Mutating a minibinder against bacterial cob(I)yrinic acid a,c-diamide adenosyltransferase

The target is cob(I)yrinic acid a,c-diamide adenosyltransferase, with this sequence: MANDSGLIYVFTGDGKGKTTAAIGQAVRAVGQGWKVLMVQFIKQIVSGEVGPLKKIGVEIYPMGEGFVGIMGDRKPREVHVRAAEKALEFAEDKVRKGDFNLLILDEINVAVSLGLLDAVRVLEFLNNKPKDLNVILTGRNAPPEFIKIAGLVSEVKEVQHPFSKGETAKKGIEF

The binder starts as: MTKEEKLDKARIDYMRDEPSEYFAEKGYSKKTFKEFLELYEEYKDKGFKVLKEKSDKFLEEHQ

In silico complex, binder last:
Amino acid sequence: MANDSGLIYVFTGDGKGKTTAAIGQAVRAVGQGWKVLMVQFIKQIVSGEVGPLKKIGVEIYPMGEGFVGIMGDRKPREVHVRAAEKALEFAEDKVRKGDFNLLILDEINVAVSLGLLDAVRVLEFLNNKPKDLNVILTGRNAPPEFIKIAGLVSEVKEVQHPFSKGETAKKGIEF
Amino acid sequence: MTKEEKLDKARIDYMRDEPSEYFAEKGYSKKTFKEFLELYEEYKDKGFKVLKEKSDKFLEEHQ
């Protein structure tokens, strides 16, 4: 029975596997009787993990508006900013009202690096979180501010990229 | 690096892998996706504005 303060974990880097590592941690946490919340930033598409994670008891919420200014996105920047802010506020409300042991903020590093969320705003949440709540922050280009407060930072390194073969994302592997 | 330059670089980095899902979902050929990646490599050092303009034009031509 632990009375430890929860830690901040950062999964970052240019390689594939950041979200997958967080998903694996969610499964392990549920296996230990933990209550897990996962809030997904940026992307609108419901990826393959959402259904299975719900079945094992993870509360998971995709809350993005899609590609931010690329791939034909014509939404005003404000739409993406509001979605990211709403997702963070939703997470705050959920952890304040519930007894969660693990919060995963999926792609929040990207939301900050693209300027959709202010790093200071996220740090305020993290500083005021329930003491025993563990938080995982995922995405490439993790803000230095997140790295500074983290108890663990994992960097997924890209060793080989499929560019030369033109491979697109594989359903079941990448989404 | 300035704040604007950091944001510009973050947008270029963001554009690197994210389109793969788009191309898979839309059913583009491997050849078309490879051409997009070559365009990315050609323009990634020219700033996000230029890269985005070329990318948007590419997509319009390959609908």
């Amino acid at each position: 029975m632990a009375n430890d303060s929860g830690l901040i974990y950062v999964f970052t880097g240019d390689g594939k596997g950041k979200t997958t590592a967080a998903i694996g941690q969610a499964v392990r946490a549920v296996g230990q009787g933990w209550k897990v919340l996962m809030v997904q930033f940026i992307k609108q598409i419901v990826s393959g993990e959402v259904g299975p994670l719900k079945k094992i008891g993870v509360e998971i919420y995709p809350m993005g508006e899609g590609f931010v200014g690329i791939m034909g996105d014509r939404k005003p920047r404000e739409v993406h900013v509001r979605a990211a802010e709403k997702a963070l506020e939703f997470a705050e409300d959920k952890v304040r009202k519930g007894d969660f042991n693990l919060l995963i903020l999926d792609e929040i590093n990207v939301a900050v690096s693209l300027g959709l969320l202010d790093a200071v705003r996220v740090l305020e949440f993290l500083n005021n979180k329930p003491k025993d709540l563990n938080v995982i922050l995922t995405g490439r280009n993790a803000p230095p501010e997140f790295i500074k407060i983290a108890g663990l930072v994992s960097e997924v390194k890209e060793v080989q990229h499929p560019f030369s073969k033109g491979e697109t994302a594989k359903k079941g592997i990448e989404f | 690096m300035t704040k604007e330059e950091k944001l510009d670089k973050a947008r270029i980095d963001y554009m690197r892998d994210e389109p793969s899902e788009y191309f898979a979902e839309k059913g583009y050929s491997k050849k078309t996706f490879k051409e997009f990646l070559e365009l990315y490599e050609e323009y990634k050092d020219k700033g996000f504005k230029v890269l985005k303009e070329k990318s948007d034009k590419f997509l319009e031509e390959h609908q």

Nothing here is measured: the structures and all changes in binding are a model's predictions.

1. Our first candidate is Pro19→Met, and its predicted binding is stronger than that of the starting design. In the binder's first helix, proline touches the target's Met71. Methionine keeps that contact and also reaches the target's Phe163. The longer nonpolar side chain probably helps by bridging the two, and replacing proline may also steady the helix. We carry Met19 forward, and this design becomes the reference, the best so far.

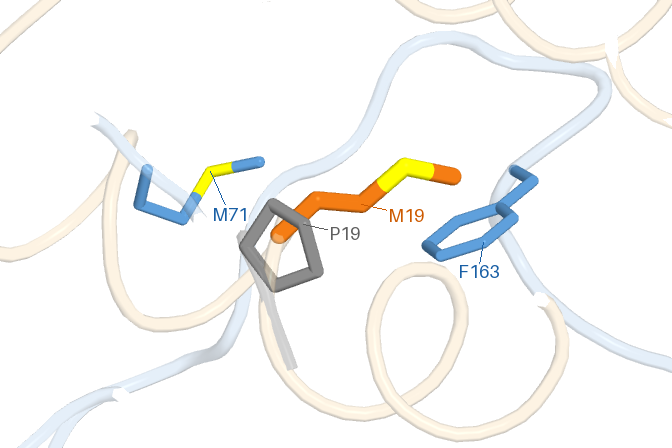
Pro19→Met beside Met71 and Phe163, with the old side chain in gray, the new one in orange and these target residues in blue. The close-ups each come from a single predicted structure, whose polar contacts are dashed; the description keeps to bonds found in a majority of the models.

2. With Ser20→Gly + Ala24→Thr + Phe33→Trp, computed binding goes up. In the second helix, Trp33 keeps most of phenylalanine's contacts and adds hydrogen bonds to the target backbone at Gly166 and Glu167. Gly20 gives up serine's hydrogen bond to the backbone of target Ala169, but Thr24 now makes one there. Better anchoring of this loop is a plausible explanation, though we cannot divide the credit. All three mutations join the reference.

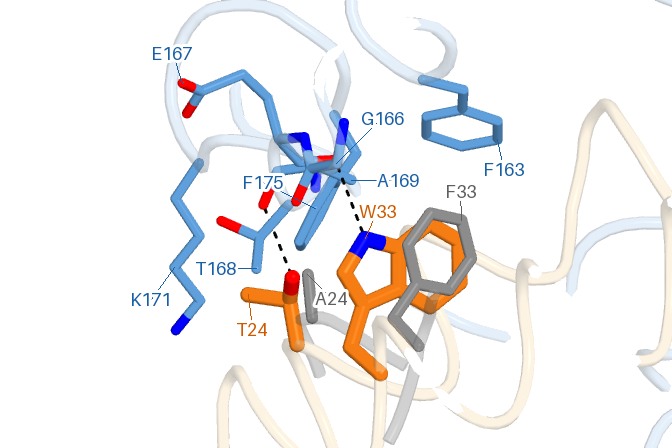
Phe33→Trp and Ala24→Thr, with target Phe163, Gly166, Glu167, Ala169 and Phe175.

3. Next is Tyr14→Leu + Met15→Phe + Gly20→Trp, and predicted binding is far weaker. In the reference, the binder's Tyr14 lies among the target's Ile42, Val68, Ile70, Val110 and Leu114, while its Met15 meets target Ile70 and Met71. The model cannot place the mutant reliably, so we have no new contacts to read. Tryptophan may be too large for position 20, but that is a guess. The reference stands.

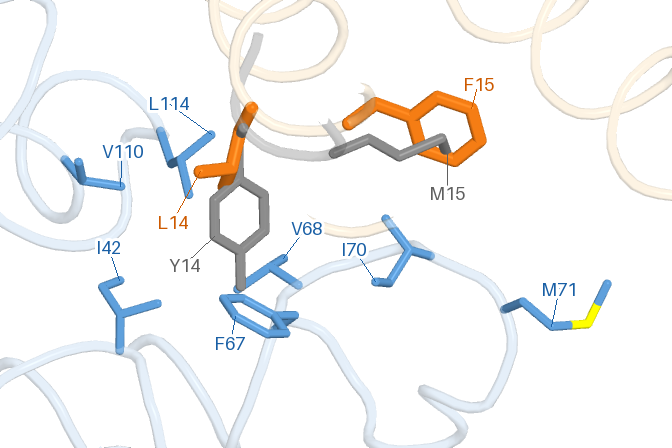
Tyr14→Leu and Met15→Phe, with target Ile42, Val68, Ile70, Met71 and Leu114.

4. Tyr14→Asp + Glu18→Arg + Glu25→Leu gives stronger predicted binding. The binder's Glu18 puts a negative charge near the target's Glu107; arginine turns that into a salt bridge and also reaches target Ile42. Of tyrosine's many partners, Asp14 retains only target Leu114. Leu25 stays against target Phe175 but gives up a salt bridge to target Lys171. The charge reversal at position 18 may outweigh these losses, although it is not tested alone. This candidate is our new reference.

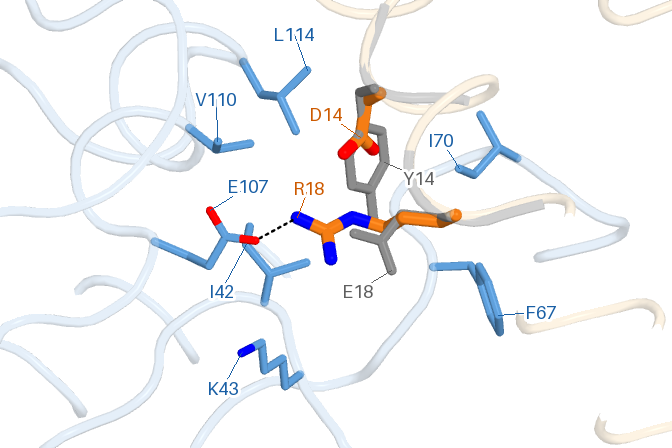
Tyr14→Asp and Glu18→Arg, with target Ile42, Phe67, Ile70, Glu107 and Leu114.

5. For Ala10→Ser + Thr24→Ser + Phe48→Trp, computed binding goes down sharply. Ser10 adds a hydrogen bond to the backbone of target Ser113, Ser24 keeps the one to target Ala169, and Trp48, in the third helix, still meets target Ile70. These contacts do not explain the drop. The cost may be indirect, since the binder's Arg18 loses target Ile42 and its Met19 loses target Phe163. We keep none of these mutations.

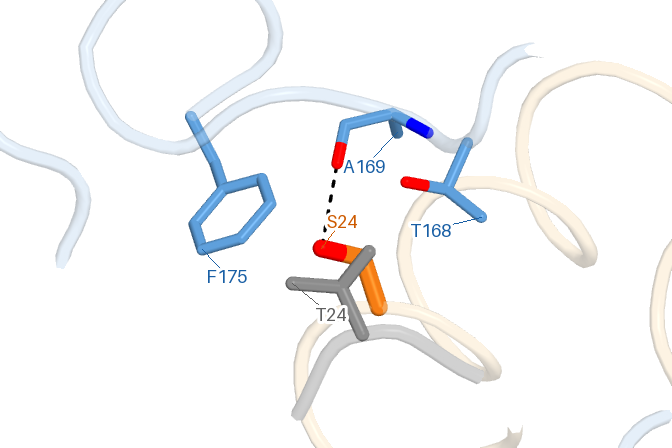
Thr24→Ser beside the target's Thr168, Ala169 and Phe175.

6. Now take Asp14→Tyr + Asp17→Tyr + Lys34→Phe: predicted binding is much weaker. Tyr14 recovers its broad nonpolar contacts, and Phe34 touches target Gly166 as lysine does. Tyr17, however, trades aspartate's salt bridge with target Arg140 for contact with that residue and a hydrogen bond to target Glu107. The binder's Arg18 also loses its bridge to Glu107. The added aromatic surface apparently cannot make up for the lost charge pairs, and the reference is unchanged.

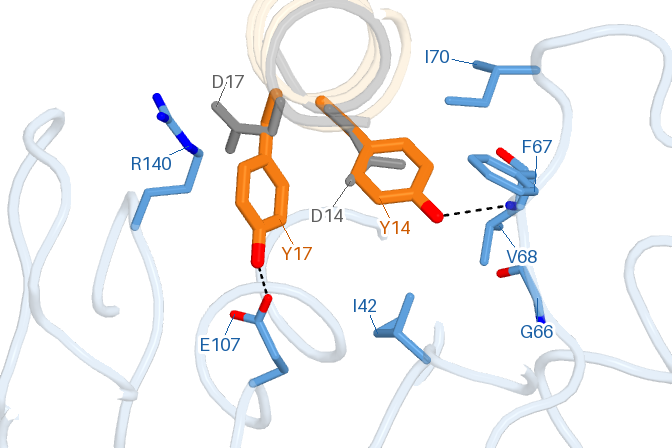
Asp14→Tyr and Asp17→Tyr, with target Ile42, Val68, Glu107 and Arg140.

7. Ala10→Gln + Arg16→Met + Phe23→Val sends computed binding far down. Gln10 gains a hydrogen bond to target Asn141, while Val23 falls short of target Met71. Met16 still touches target Phe163 but lacks arginine's salt bridge to target Glu158 and its contact with target His161. Although the binder's Arg16 sits near a like charge, the target's Arg140, its favorable contacts may more than repay that cost. We stay with the reference.

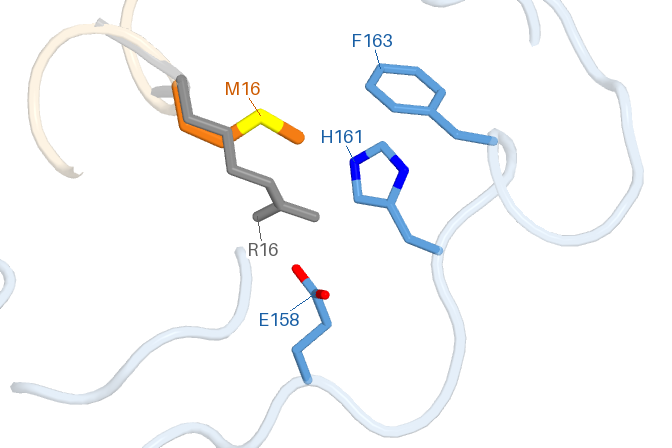
Arg16→Met beside the target's Glu158, His161 and Phe163.

8. The candidate Ala10→Ser + Arg18→Met + Leu59→Met shows far weaker predicted binding. Met18 touches the target's Lys43 and Phe67, but has no charge to pair with target Glu107. Ser10 meets target Asn141 in place of Ser113, and Met59 lacks leucine's contact with target Met71. The whole binder also shifts on the target, so the missing salt bridge is only one possible cause. Nothing is carried forward.

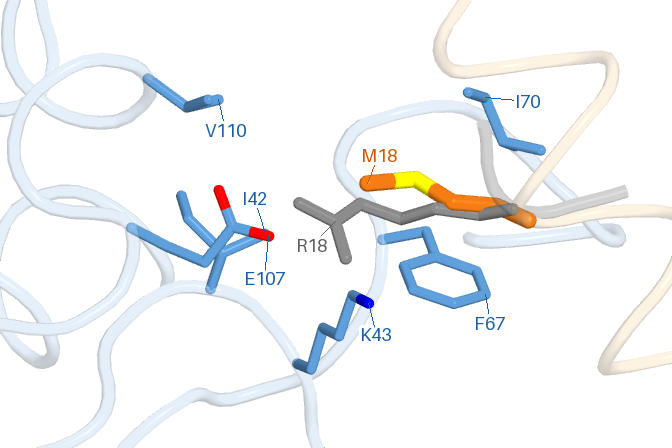
Arg18→Met, with target Ile42, Lys43, Phe67 and Glu107.

9. With Arg11→Trp + Tyr22→Val + Leu25→Phe, computed binding goes down steeply. Trp11 removes a positive charge near target Arg77 and rests against target Leu114, which looks favorable. Val22 still touches the target's Phe67 and Met71, and position 25 switches from target Phe175 to Ile45. Valine may cover its partners less fully than tyrosine does, but the contacts offer no clear explanation. The reference holds.

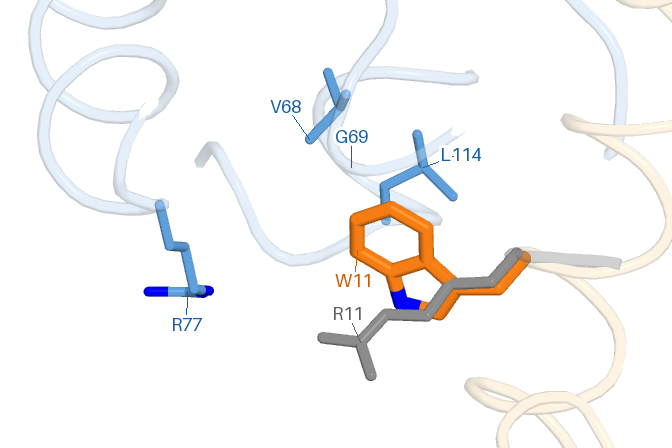
Arg11→Trp, with the target's Arg77 and Leu114.

10. Arg18→Leu + Tyr22→Trp + Lys34→Leu makes predicted binding weaker. Trp22 and Leu34 keep the same target partners as the residues they replace. Leu18 stays against the target's Phe67 and Ile70, but loses target Ile42 and the salt bridge to Glu107. This suggests that a nonpolar side chain does only part of arginine's job, although the other mutations may contribute. We set this candidate aside.

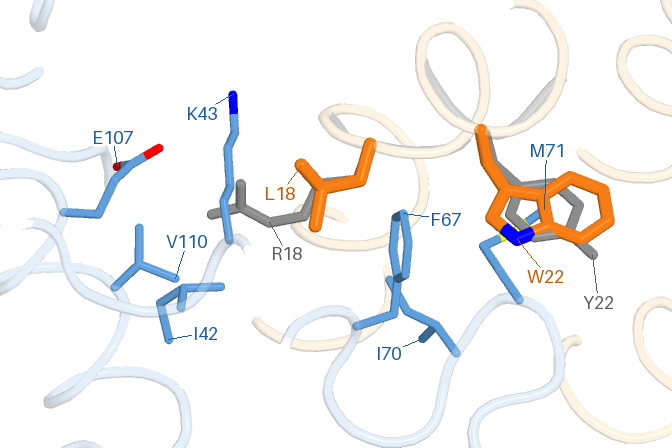
Arg18→Leu and Tyr22→Trp, with target Phe67, Ile70, Met71 and Glu107.

11. For Phe36→Val + Leu37→Trp + Ser55→Gln, predicted binding is much weaker. Val36 loses phenylalanine's contact with target Met71, although Gln55 now settles against that residue. Trp37 keeps target Phe163 and adds Ser164, while the binder's Arg16 loses touch with the target's His161 and Phe163. The bulky tryptophan may be displacing a neighbor, and shrinking position 36 could loosen the binder's own fold. The reference stays.

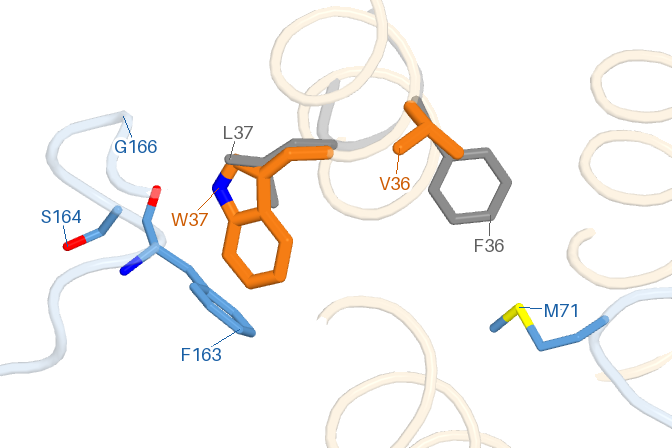
Leu37→Trp and Phe36→Val, with target Met71, Phe163 and Ser164.

12. Leu25→Val + Lys34→Arg + Glu60→Lys leaves computed binding about the same. Val25 touches target Phe175 as leucine does, and position 60 has no lasting contact with the target in either form. Arg34 gains a hydrogen bond to the backbone of target Gly166 as the binder's Trp33 loses its own, so gains and losses may simply cancel. Without a clear improvement, we retain the reference.

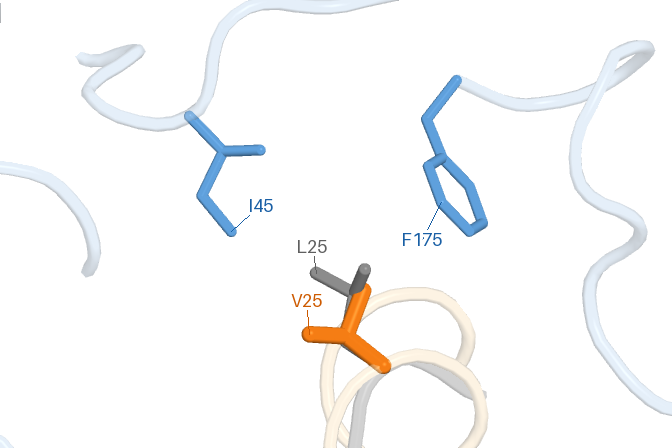
Leu25→Val beside the target's Ile45 and Phe175.

13. Next comes Leu7→Phe + Leu37→Gln + Phe48→Glu, and computed binding goes down a long way. Phe7 keeps leucine's contact with target Leu114, and Gln37 adds hydrogen bonds to the target backbone at Phe163 and Glu167. Glu48, though, only grazes target Ile70, where phenylalanine makes a steady contact. Burying polar groups in formerly nonpolar places probably costs more than the new bonds return. These mutations are dropped.

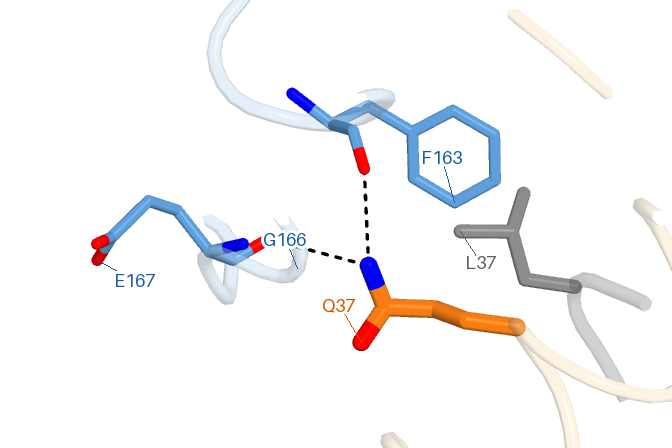
Leu37→Gln beside the target's Phe163, Gly166 and Glu167.

14. Arg18→Val + Glu21→Met + Leu59→Phe has far weaker predicted binding. Met21 adds the target's Lys43 and Phe67 to glutamate's partners, and Phe59 stays on target Met71, although the binder's Phe23 loses it. Val18 reaches neither Ile42 nor Glu107 on the target. Methionine, leucine and valine at position 18 have now all appeared in losing candidates, which supports a role for the positive charge. We keep the reference.

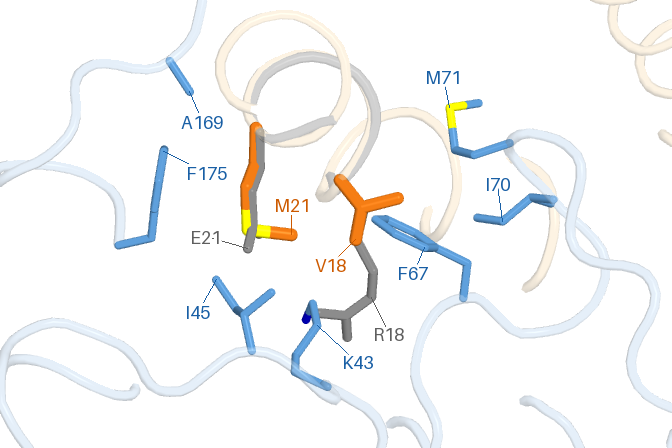
Arg18→Val and Glu21→Met, with target Lys43, Ile45, Phe67, Ile70 and Phe175.

15. With Leu25→Tyr alone, predicted binding is essentially unchanged. Leucine lies against the target's Phe175, whereas tyrosine lies against its Ile45. One nonpolar contact seems to substitute for the other, suggesting some freedom at this position in the first helix. Leu25 remains in the reference.

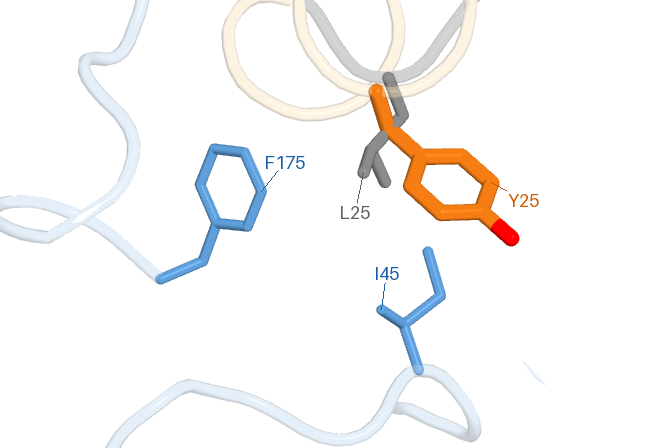
Leu25→Tyr beside the target's Ile45 and Phe175.

16. For Tyr22→Gln + Thr24→Val + Leu25→Ile, computed binding goes down. Val24 resembles threonine in shape but has no hydroxyl, and the hydrogen bond to target Ala169 disappears. So do the bonds from the binder's Gly20 and Trp33 to target Thr168 and Gly166. Gln22 keeps tyrosine's partners without an aromatic ring, and Ile25 adds target Ile45. Poorer anchoring of the target loop may explain the result, and the reference stands.

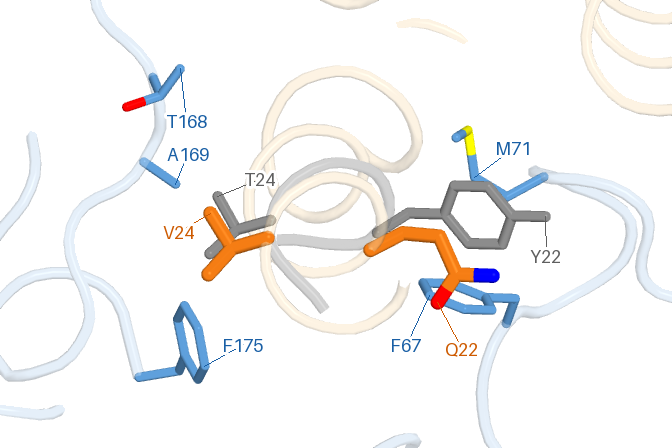
Thr24→Val and Tyr22→Gln, with target Phe67, Met71, Ala169 and Phe175.

17. Met19→Lys + Gly20→Tyr + Tyr22→Gln makes predicted binding much weaker. Lys19 keeps target Met71 but loses Phe163, the contact that methionine introduces. Gln22 still meets target Phe67 and now bonds to the backbone of Met71. Tyr20 touches a broad stretch of the target, including His161 and Thr168, but lacks glycine's backbone hydrogen bond to the latter. As with tryptophan, bulk at position 20 may crowd the loop. This candidate is not kept.

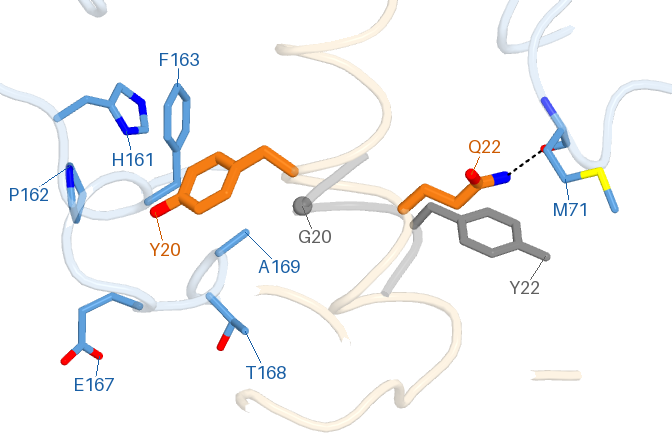
Gly20→Tyr and Tyr22→Gln, with target Met71, His161, Phe163 and Thr168.

The best design overall is candidate 4, which carries Tyr14→Asp + Glu18→Arg + Pro19→Met + Ser20→Gly + Ala24→Thr + Glu25→Leu + Phe33→Trp. Its predicted binding is far stronger than that of the starting design, and its interface is modelled with confidence.

Its sequence is: MTKEEKLDKARIDDMRDRMGEYFTLKGYSKKTWKEFLELYEEYKDKGFKVLKEKSDKFLEEHQ

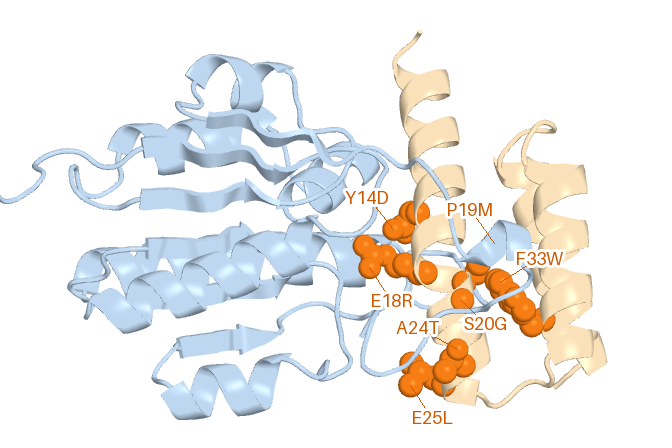
The whole final complex, with the target in pale blue, the binder in pale orange and the side chains that differ from the start as orange spheres.

So what does this target want? The predictions favor a first helix that matches its charges: the binder's Arg18 with target Glu107, its Arg16 with target Glu158, and its Asp13 and Asp17 with target Arg140. They also favor nonpolar cover for the target's Phe67, Ile70, Met71 and Phe163. Methionine at binder position 19 is the one improvement shown in isolation, and it sits alongside aromatic residues at 22, 23, 36 and 48 and leucines at 37 and 59.

Along the target loop from Gly166 to Ala169, the favored binder makes backbone-directed hydrogen bonds through Thr24 and Trp33, with a small Gly20 close by. Binder position 25 is more permissive, accepting valine or tyrosine with little change in computed binding.

The predictions argue against an uncharged residue at binder position 18, bulk at 20, and polar replacements at 19, 22 or 48. Those warnings come from combined mutations, so each is an inference. Finally, extra contacts alone are a poor guide: several candidates add them while disturbing existing ones, and their computed binding goes down.